Tuning a minibinder against RecX

The target is the regulatory protein RecX from Candidatus Gottesmanbacteria.

Target sequence: MDNPYYEKLVNASLRYVSYRPRSEKELTDFLTKKLVLWKVSGGVLIEKVVERMRELGYVDDRAFARWWVDQRSTFKPKGARLISLELARKGISKETLEEALQGNAVGQGAFDELKIAQKAILKKVATWAQLPTIEQKRKMYTFLAQRGFSYDVIEKIIDDVVKKE

Starting minibinder: MDLVERLLKRIAENPAAYNLFRQIGANVSFLEEDGEYEEAAEYIAMKVETLGALVSGFSLEEIEQALREVTSDEWEARQ

The predicted pose of the binder on its target:
């Protein structure tokens, strides 16, 4: 079905994915906003454009989820709870999220929440060194919980601090 | 051709500029996801001179404007 806006949406989509991966939901929301701005209705048109971008390899929710988890593990690290909420908001299924957290078969490690939490808190621990131990523990709990780390991981990090002191 | 389109074309012609541009886009996106909009703006400002050294034909003000536009939710919706 030929539509004069089809090619315009494909070109806009190519620009939208140019500087980072996007989820299908992100692309769908982007295209919806463009049609609103153009005062054009076209939900079926959007579905066709997204399908085309998928066929061309420019959008892939599984690759997006893996990329997101990897970036969140290194830049401004977060725990699995927050990453899960973020990816759900991006339209990523629970199954796809679980695959991304476990890594792939070759060349990619599983999401190691303890190691990531240790990295996330490394510089902050020093800023609390002058506080009483109980206050340091409260600061550690608050900092890691705000970033979505599980309580068993948080407890392990706090136990390490107590043992080393 | 608008400012963002001109910059993207020049970035695509230089692998170092392309890699830096994608790093900027990813890091800005994560700062904004965290609600750190002032830090995102500061991050862009810090990267303007580095990106400008890799692409010719743009003032530093033009590069900063284009980076803010291309990473803005409003610009993304308008494209």
């Amino acid at each position: 079905m030929d539509n004069p806006y089809y090619e315009k949406l494909v070109n806009a989509s190519l620009r939208y994915v140019s500087y980072r991966p996007r989820s299908e939901k992100e692309l769908t929301d982007f295209l919806t906003k463009k049609l609103v701005l153009w005062k054009v209705s076209g939900g079926v048109l959007i579905e066709k454009v997204v399908e085309r971008m998928r066929e061309l390899g420019y959008v892939d929710d599984r690759a997006f989820a893996r990329w997101w988890v990897d970036q969140r593990s290194t830049f401004k690290p977060k725990g699995a709870r927050l990453i899960s909420l973020e990816l759900a908001r991006k339209g990523i299924s629970k199954e796809t999220l679980e695959e991304a957290l476990q890594g792939n078969a070759v060349g990619q490690g599983a999401f190691d929440e303890l190691k990531i939490a240790q990295k996330a808190i490394l510089k902050k621990v020093a800023t609390w060194a002058q506080l009483p131990t109980i206050e340091q523990k409260r600061k550690m709990y608050t900092f890691l919980a705000q970033r979505g780390f599980s309580y068993d991981v948080i407890e392990k990090i706090i136990d390490d601090v107590v043992k080393k002191e | 051709m608008d400012l963002v389109e001109r910059l993207l074309k020049r970035i695509a012609e230089n692998p170092a500029a392309y890699n830096l541009f994608r790093q900027i886009g990813a890091n800005v996106s994560f700062l904004e996801e965290d609600g750190e909009y002032e830090e995102a703006a500061e991050y862009i400002a810090m990267k303007v001179e580095t990106l400008g050294a890799l692409v010719s034909g743009f003032s530093l003000e033009e590069i900063e404007q284009a980076l803010r536009e291309v990473t803005s939710d409003e610009w993304e919706a308008r494209q």

Every structure and every effect on binding described here comes from computation, not from an experiment.

Step 1. Should p.Phe30Met go into the next round? The binder's Phe30, on helix 2, packs against the target's Trp67, Trp68, Gln71, Arg72 and Phe75. Result: Yes, it is predicted to boost binding, and it joins the working design. Met30 keeps these partners except Trp67, which the binder's Ala26 picks up, while the binder's Arg22 gains a hydrogen bond to the backbone of target Val17. A flexible hydrophobic chain may settle into this aromatic patch more easily than a rigid ring.

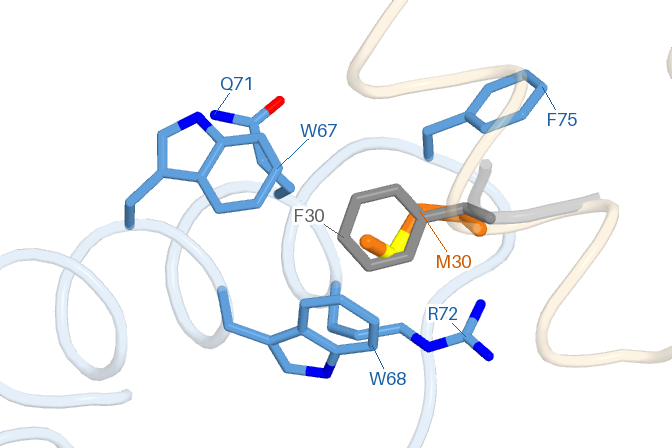
p.Phe30Met beside target Trp67, Trp68, Gln71, Arg72 and Phe75, with the old side chain gray, the new one orange and target residues blue. Dashes in these pictures mark polar contacts in a single prediction; the text counts only contacts that most of the models share.

Step 2. Could p.Leu31Met raise the binder's affinity? Leu31, next along helix 2, rests against the target's Phe75 and Lys76. Result: No, predicted binding falls sharply, and leucine stays. The variant cannot be placed reliably on the target, so there are no new contacts to explain why such a conservative swap costs so much here.

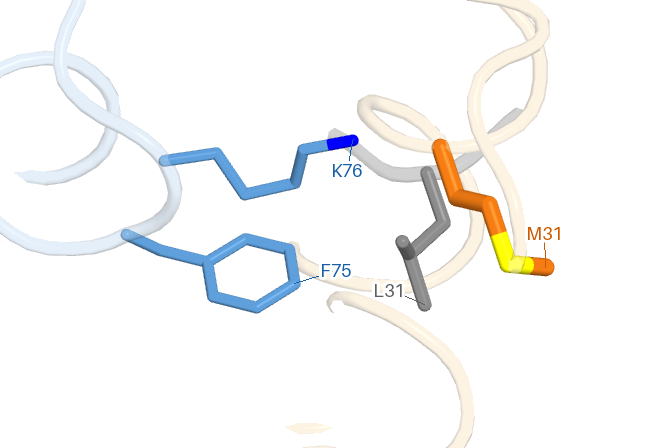
p.Leu31Met with target Phe75 and Lys76.

Step 3. Will p.Glu76Gln let the binder engage more strongly? In the working design, Glu76 on helix 5 only grazes the target's Phe30 and Lys34. Result: No, predicted binding is about as strong, and glutamate is kept. Gln76 packs against target Tyr16 and Phe30, but the binder's Arg22 loses its contacts with target Val17 and Arg20. The gains and losses may cancel.

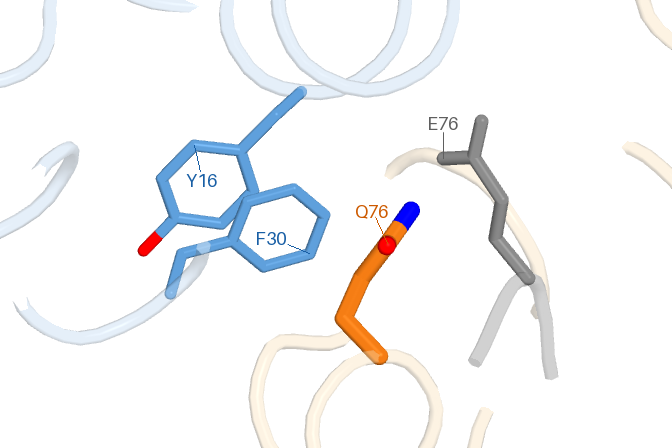
p.Glu76Gln with target Tyr16 and Phe30, the old binder overlaid on the new pose.

Step 4. Should p.Leu31Val and p.Glu33Asp go forward together? On helix 2, Leu31 leans on the target's Phe75 and Lys76. Glu33 packs against target Trp68 and the like-charged Glu86, and forms salt bridges with Arg89 and Lys90. Result: No, the pair is predicted to undermine binding and is dropped. Neither new residue holds a steady contact, and the binder shifts on the target. Both side chains are shorter, so lost reach is a plausible cause, though their effects cannot be separated.

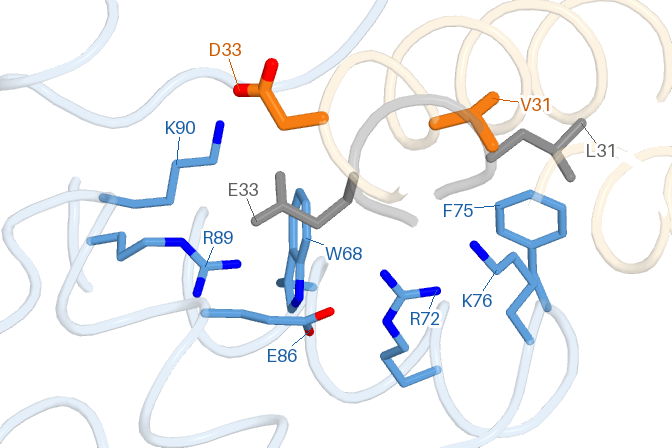
p.Leu31Val and p.Glu33Asp with target Trp68, Arg72, Phe75, Lys76, Glu86, Arg89 and Lys90.

Step 5. Could p.Val70Leu boost affinity? Val70, on helix 4, packs against the target's Tyr19. Result: No, predicted binding stays level, so valine remains. Leu70 only brushes target Arg15 and Tyr19, suggesting that its extra carbon finds no useful packing.

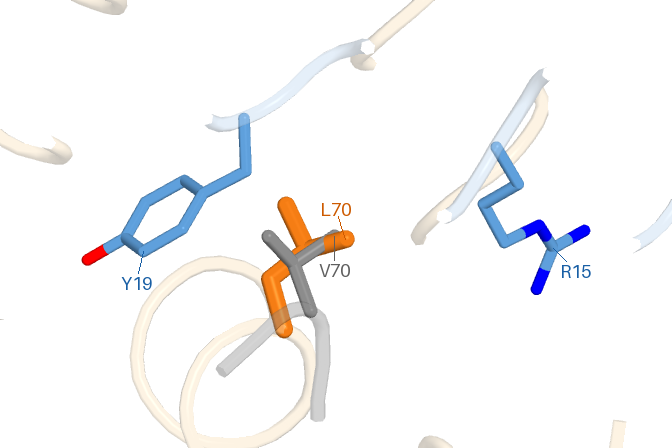
p.Val70Leu with target Arg15 and Tyr19.

Step 6. Will p.Glu39Gln with p.Ala77Asp give a firmer grip? Glu39, on helix 3, forms a salt bridge with the target's Lys76, while Ala77 on helix 5 just reaches target Leu37. Result: No, the modelled grip is weaker, and neither mutation is kept. Neutral Gln39 loses the salt bridge, and Asp77 makes only glancing contact with target Lys33, Lys34 and Leu37. The cost could come from the lost charge pair, from placing a charge beside a leucine, or both.

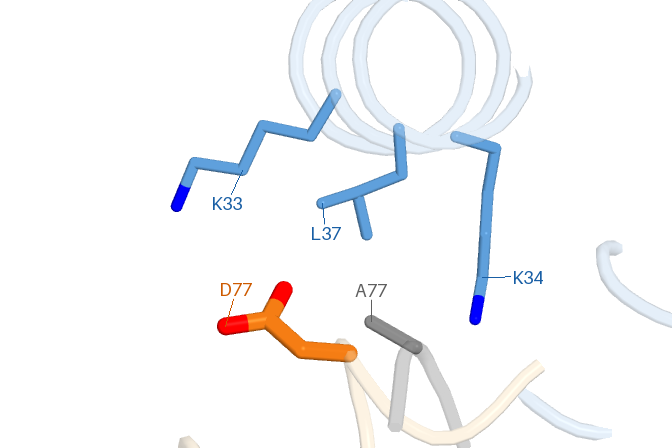
p.Ala77Asp with target Lys33, Lys34 and Leu37.

Step 7. Should p.Ala77Leu go into the next round? Ala77 offers only a methyl group, in faint contact with the target's Leu37. Result: Yes, it is predicted to strengthen binding and enters the working design. Leu77 packs against target Phe30 and Leu37, probably covering hydrophobic surface that alanine is too small to reach. Elsewhere, the binder's Tyr18 gains a hydrogen bond to the backbone of target Ser18, while its Arg22 and Thr71 give up contacts.

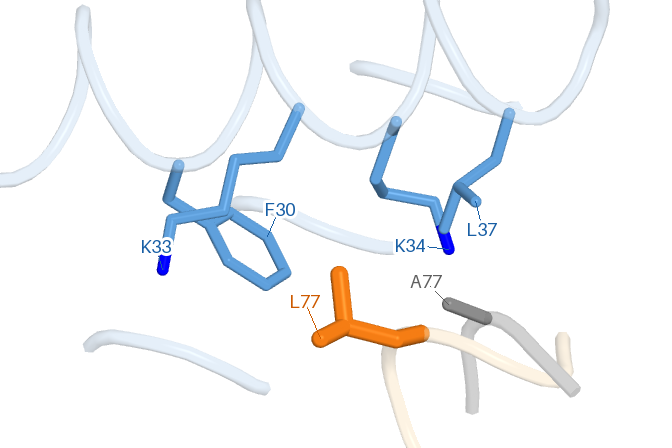
p.Ala77Leu with target Phe30, Lys33, Lys34 and Leu37.

Step 8. Could p.Phe21Met and p.Glu76Lys raise affinity? Phe21, on helix 2, packs against the target's Tyr19. Glu76 now packs against target Arg15 and Phe30, with a salt bridge to Arg15 and a backbone hydrogen bond to Lys34. Result: No, they are expected to reduce binding, and both are discarded. Met21 still meets Tyr19. Lys76 packs against target Tyr16 and Phe30, but loses both polar links and sits near the target's positive Arg22. Charge repulsion is a plausible cause, though losing the ring at position 21 may also matter.

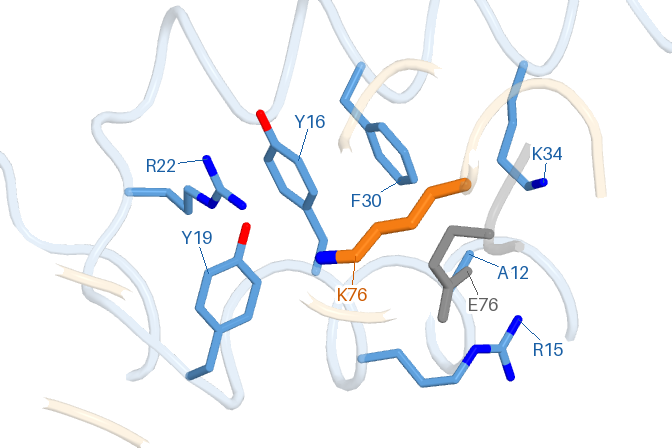
p.Glu76Lys with target Ala12, Arg15, Tyr16, Tyr19, Arg22, Phe30 and Lys34.

Step 9. Will p.Asn27Met with p.Asp34Gly make the binder engage more strongly? Both sit on helix 2. Asn27 rests on the target's Phe75, and Asp34 forms salt bridges with target Arg72 and Lys78, close to Glu86. Result: No, predicted binding is far weaker, and the pair is dropped. No dependable pose emerges. Glycine cannot make those salt bridges and tends to loosen helices, which could explain the loss, but neither mutation is tested alone.

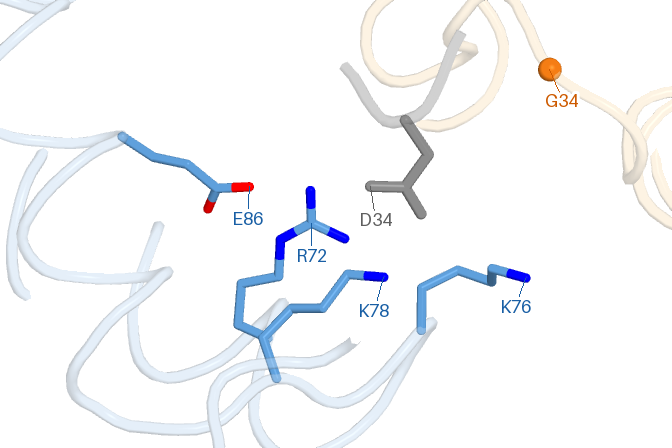
p.Asp34Gly with target Arg72, Lys76, Lys78 and Glu86, the variant overlaid on the earlier design's pose.

Step 10. Should p.Met30Asn go forward? In the current model, Met30 packs against the target's Trp67, Trp68, Gln71, Arg72, Phe75 and Lys76. Result: No, it is predicted to weaken binding, so methionine stays. Asn30 hydrogen-bonds to Arg72 and still meets Gln71 and Phe75, but leaves both tryptophans and Lys76. The new polar bonds apparently cannot replace broad hydrophobic packing.

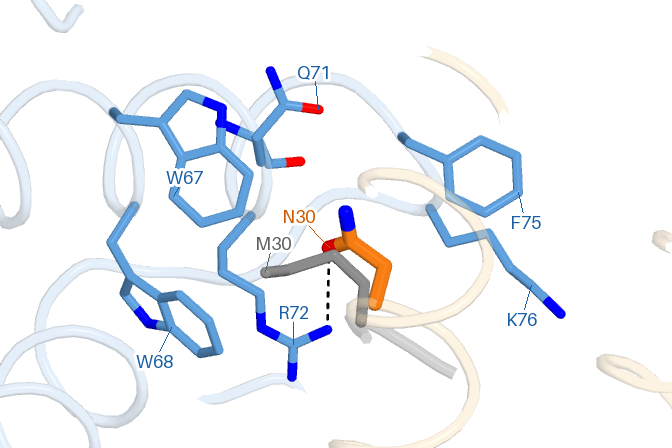
p.Met30Asn with target Trp67, Trp68, Gln71, Arg72, Phe75 and Lys76.

Step 11. Could p.Gln79Ala boost affinity? Gln79, the binder's C-terminal residue, lightly touches the target's Arg15, Lys34 and Trp38. Result: No, computed binding drops, and glutamine is retained. Ala79 skims the same residues, so the local contacts do not explain the loss. Contacts reshuffle elsewhere, with the binder's Val70 leaving target Tyr19 and its Thr71 arriving there.

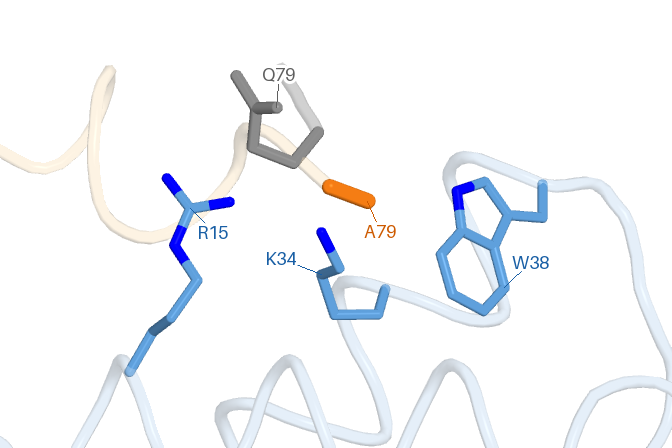
p.Gln79Ala with target Arg15, Lys34 and Trp38.

Step 12. Will p.Ala26Gly with p.Val70Tyr tighten the interaction? Ala26, on helix 2, packs against the target's Trp67, and Val70, on helix 4, against target Tyr19. Result: Yes, predicted binding is stronger, and both join the working design. Tyr70 packs against target Arg15 and Tyr19 and hydrogen-bonds to the Arg15 backbone, while Gly26 makes only light contacts. The binder's Arg22 regains its bond to target Val17, and its Asn27 bonds to target Gln71. Tyrosine's ring and hydroxyl may offer what leucine could not, and glycine may let helix 2 settle differently, but the credit belongs to the pair.

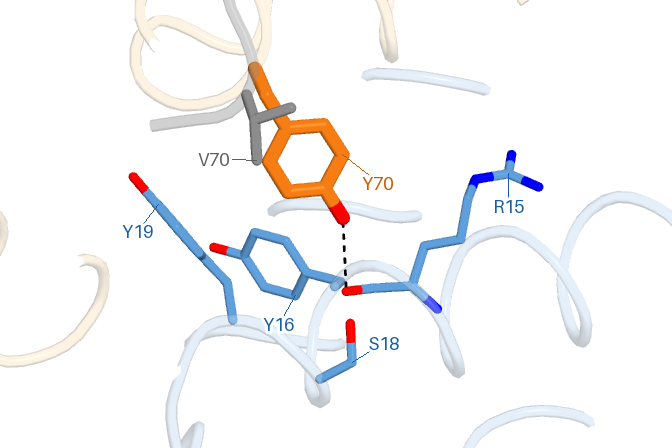
p.Val70Tyr with target Arg15, Tyr16, Ser18 and Tyr19.

Step 13. Should p.Phe21Ile and p.Gly25Ala go into the next round? On helix 2, Phe21 now packs against the target's Ser18 and Tyr19, and Gly25 grazes target Tyr19 and Arg20. Result: No, they are predicted to undermine binding and are left out. Ile21 keeps only Tyr19, and Ala25 adds no firm contact. The binder's Arg22 and Tyr70 lose their bonds to the backbones of target Val17 and Arg15, respectively, hinting that this region seats less well.

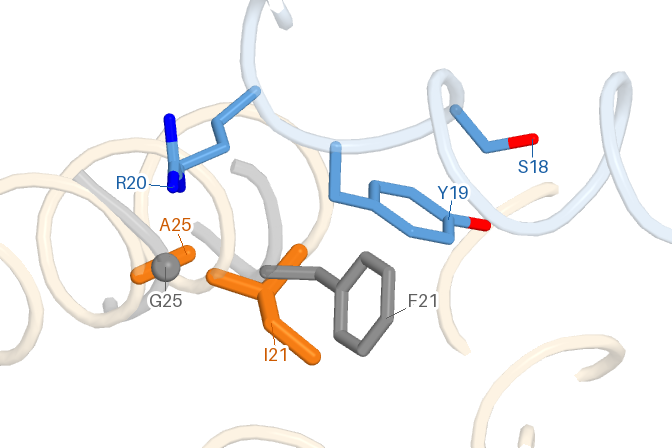
p.Phe21Ile and p.Gly25Ala with target Ser18, Tyr19 and Arg20.

Step 14. Could p.Arg22Glu raise affinity? The binder's Arg22, on helix 2, hydrogen-bonds to the backbones of target Val17 and Ser18 and packs against Ser18. Result: No, predicted binding drops steeply, and arginine stays. Glu22 finds no lasting partner, and the binder's Phe21, Asn27 and Ser29 lose contacts too. New salt bridges from its Asp2 and Glu5 to target Arg15 do not compensate. Arginine can donate hydrogen bonds to backbone carbonyls and a carboxylate cannot, so the swap probably removes an anchor.

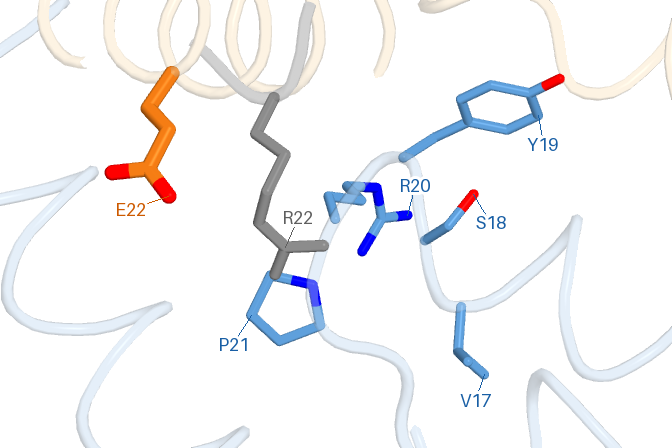
p.Arg22Glu with target Val17, Ser18, Tyr19, Arg20 and Pro21.

Step 15. Will p.Phe21Ile on its own let the binder engage more strongly? Phe21 still lies against the target's Ser18 and Tyr19. Result: No, modelled binding is weaker, and phenylalanine is kept. Ile21 only skims Tyr19, suggesting that a branched chain covers this surface less well than a flat ring. This mutation could account for the loss in step 13, leaving the effect of p.Gly25Ala unknown.

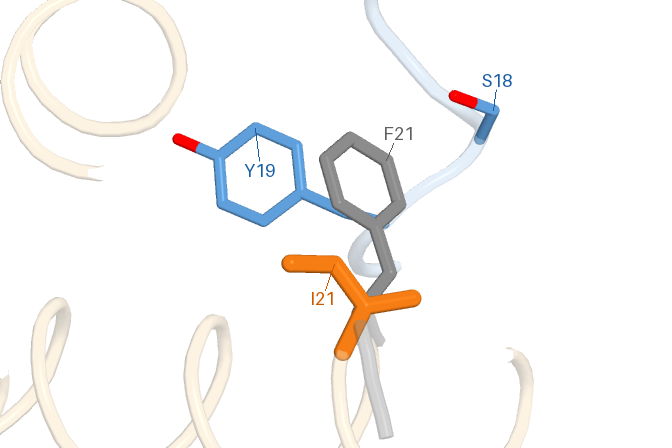
p.Phe21Ile with target Ser18 and Tyr19.

Step 16. Should p.Leu31Met go into the present working design? As in step 2, Leu31 packs against the target's Phe75 and Lys76. Result: It is optional, since predicted binding is about the same, and leucine stays. Met31 keeps Phe75, while the binder's Met30 and Glu39 take up contact with Lys76. The contrast with step 2 suggests that the mutations adopted since then help the interface tolerate this swap.

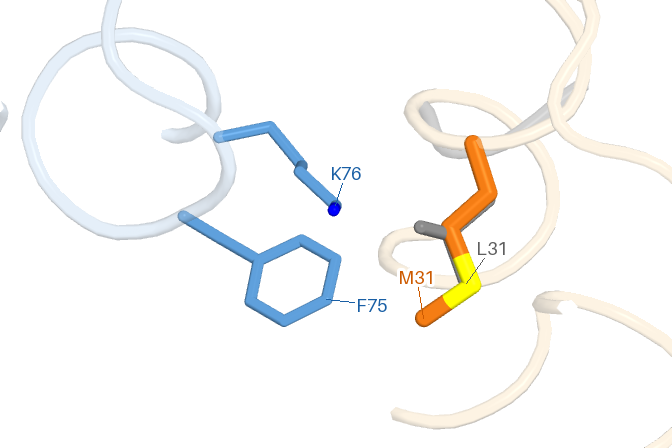
p.Leu31Met with target Phe75 and Lys76.

The best design overall comes from step 12 and carries p.Ala26Gly, p.Phe30Met, p.Val70Tyr and p.Ala77Leu. It is predicted to bind far better than the starting minibinder, with a confidently modelled interface.

Final minibinder: MDLVERLLKRIAENPAAYNLFRQIGGNVSMLEEDGEYEEAAEYIAMKVETLGALVSGFSLEEIEQALREYTSDEWELRQ

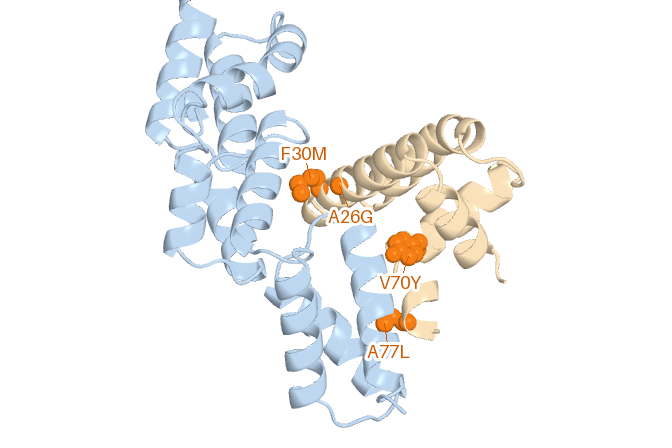
The final complex, with the target pale blue, the binder pale orange and side chains that differ from the start shown as orange spheres.

So what does RecX want from a binder? Along helix 2, the predictions favor an aromatic ring at position 21 against target Tyr19, arginine at 22 for the backbone of target Val17 and Ser18, and flexible, hydrophobic methionine at 30 against target Trp67, Trp68 and Phe75. Leucine is the safer choice at 31. They also favor keeping the binder's Glu33 and Asp34 opposite target Arg89, Lys90, Arg72 and Lys78, though both acids are changed only in double mutants.

On helices 4 and 5, the predictions favor tyrosine at 70 against target Arg15 and Tyr19, together with glycine at 26, and leucine at 77 on the hydrophobic surface around target Leu37. Glutamate at 76 suits the nearby target Arg15 and Lys34, although glutamine does about as well in an earlier design.

They argue against a negative charge at binder position 22, isoleucine at 21, asparagine at 30 and alanine at 79. On the weaker evidence of paired mutations, they also disfavor lysine at 76, aspartate at 77, shorter side chains at 31, 33 and 34, and losing the charge at 39.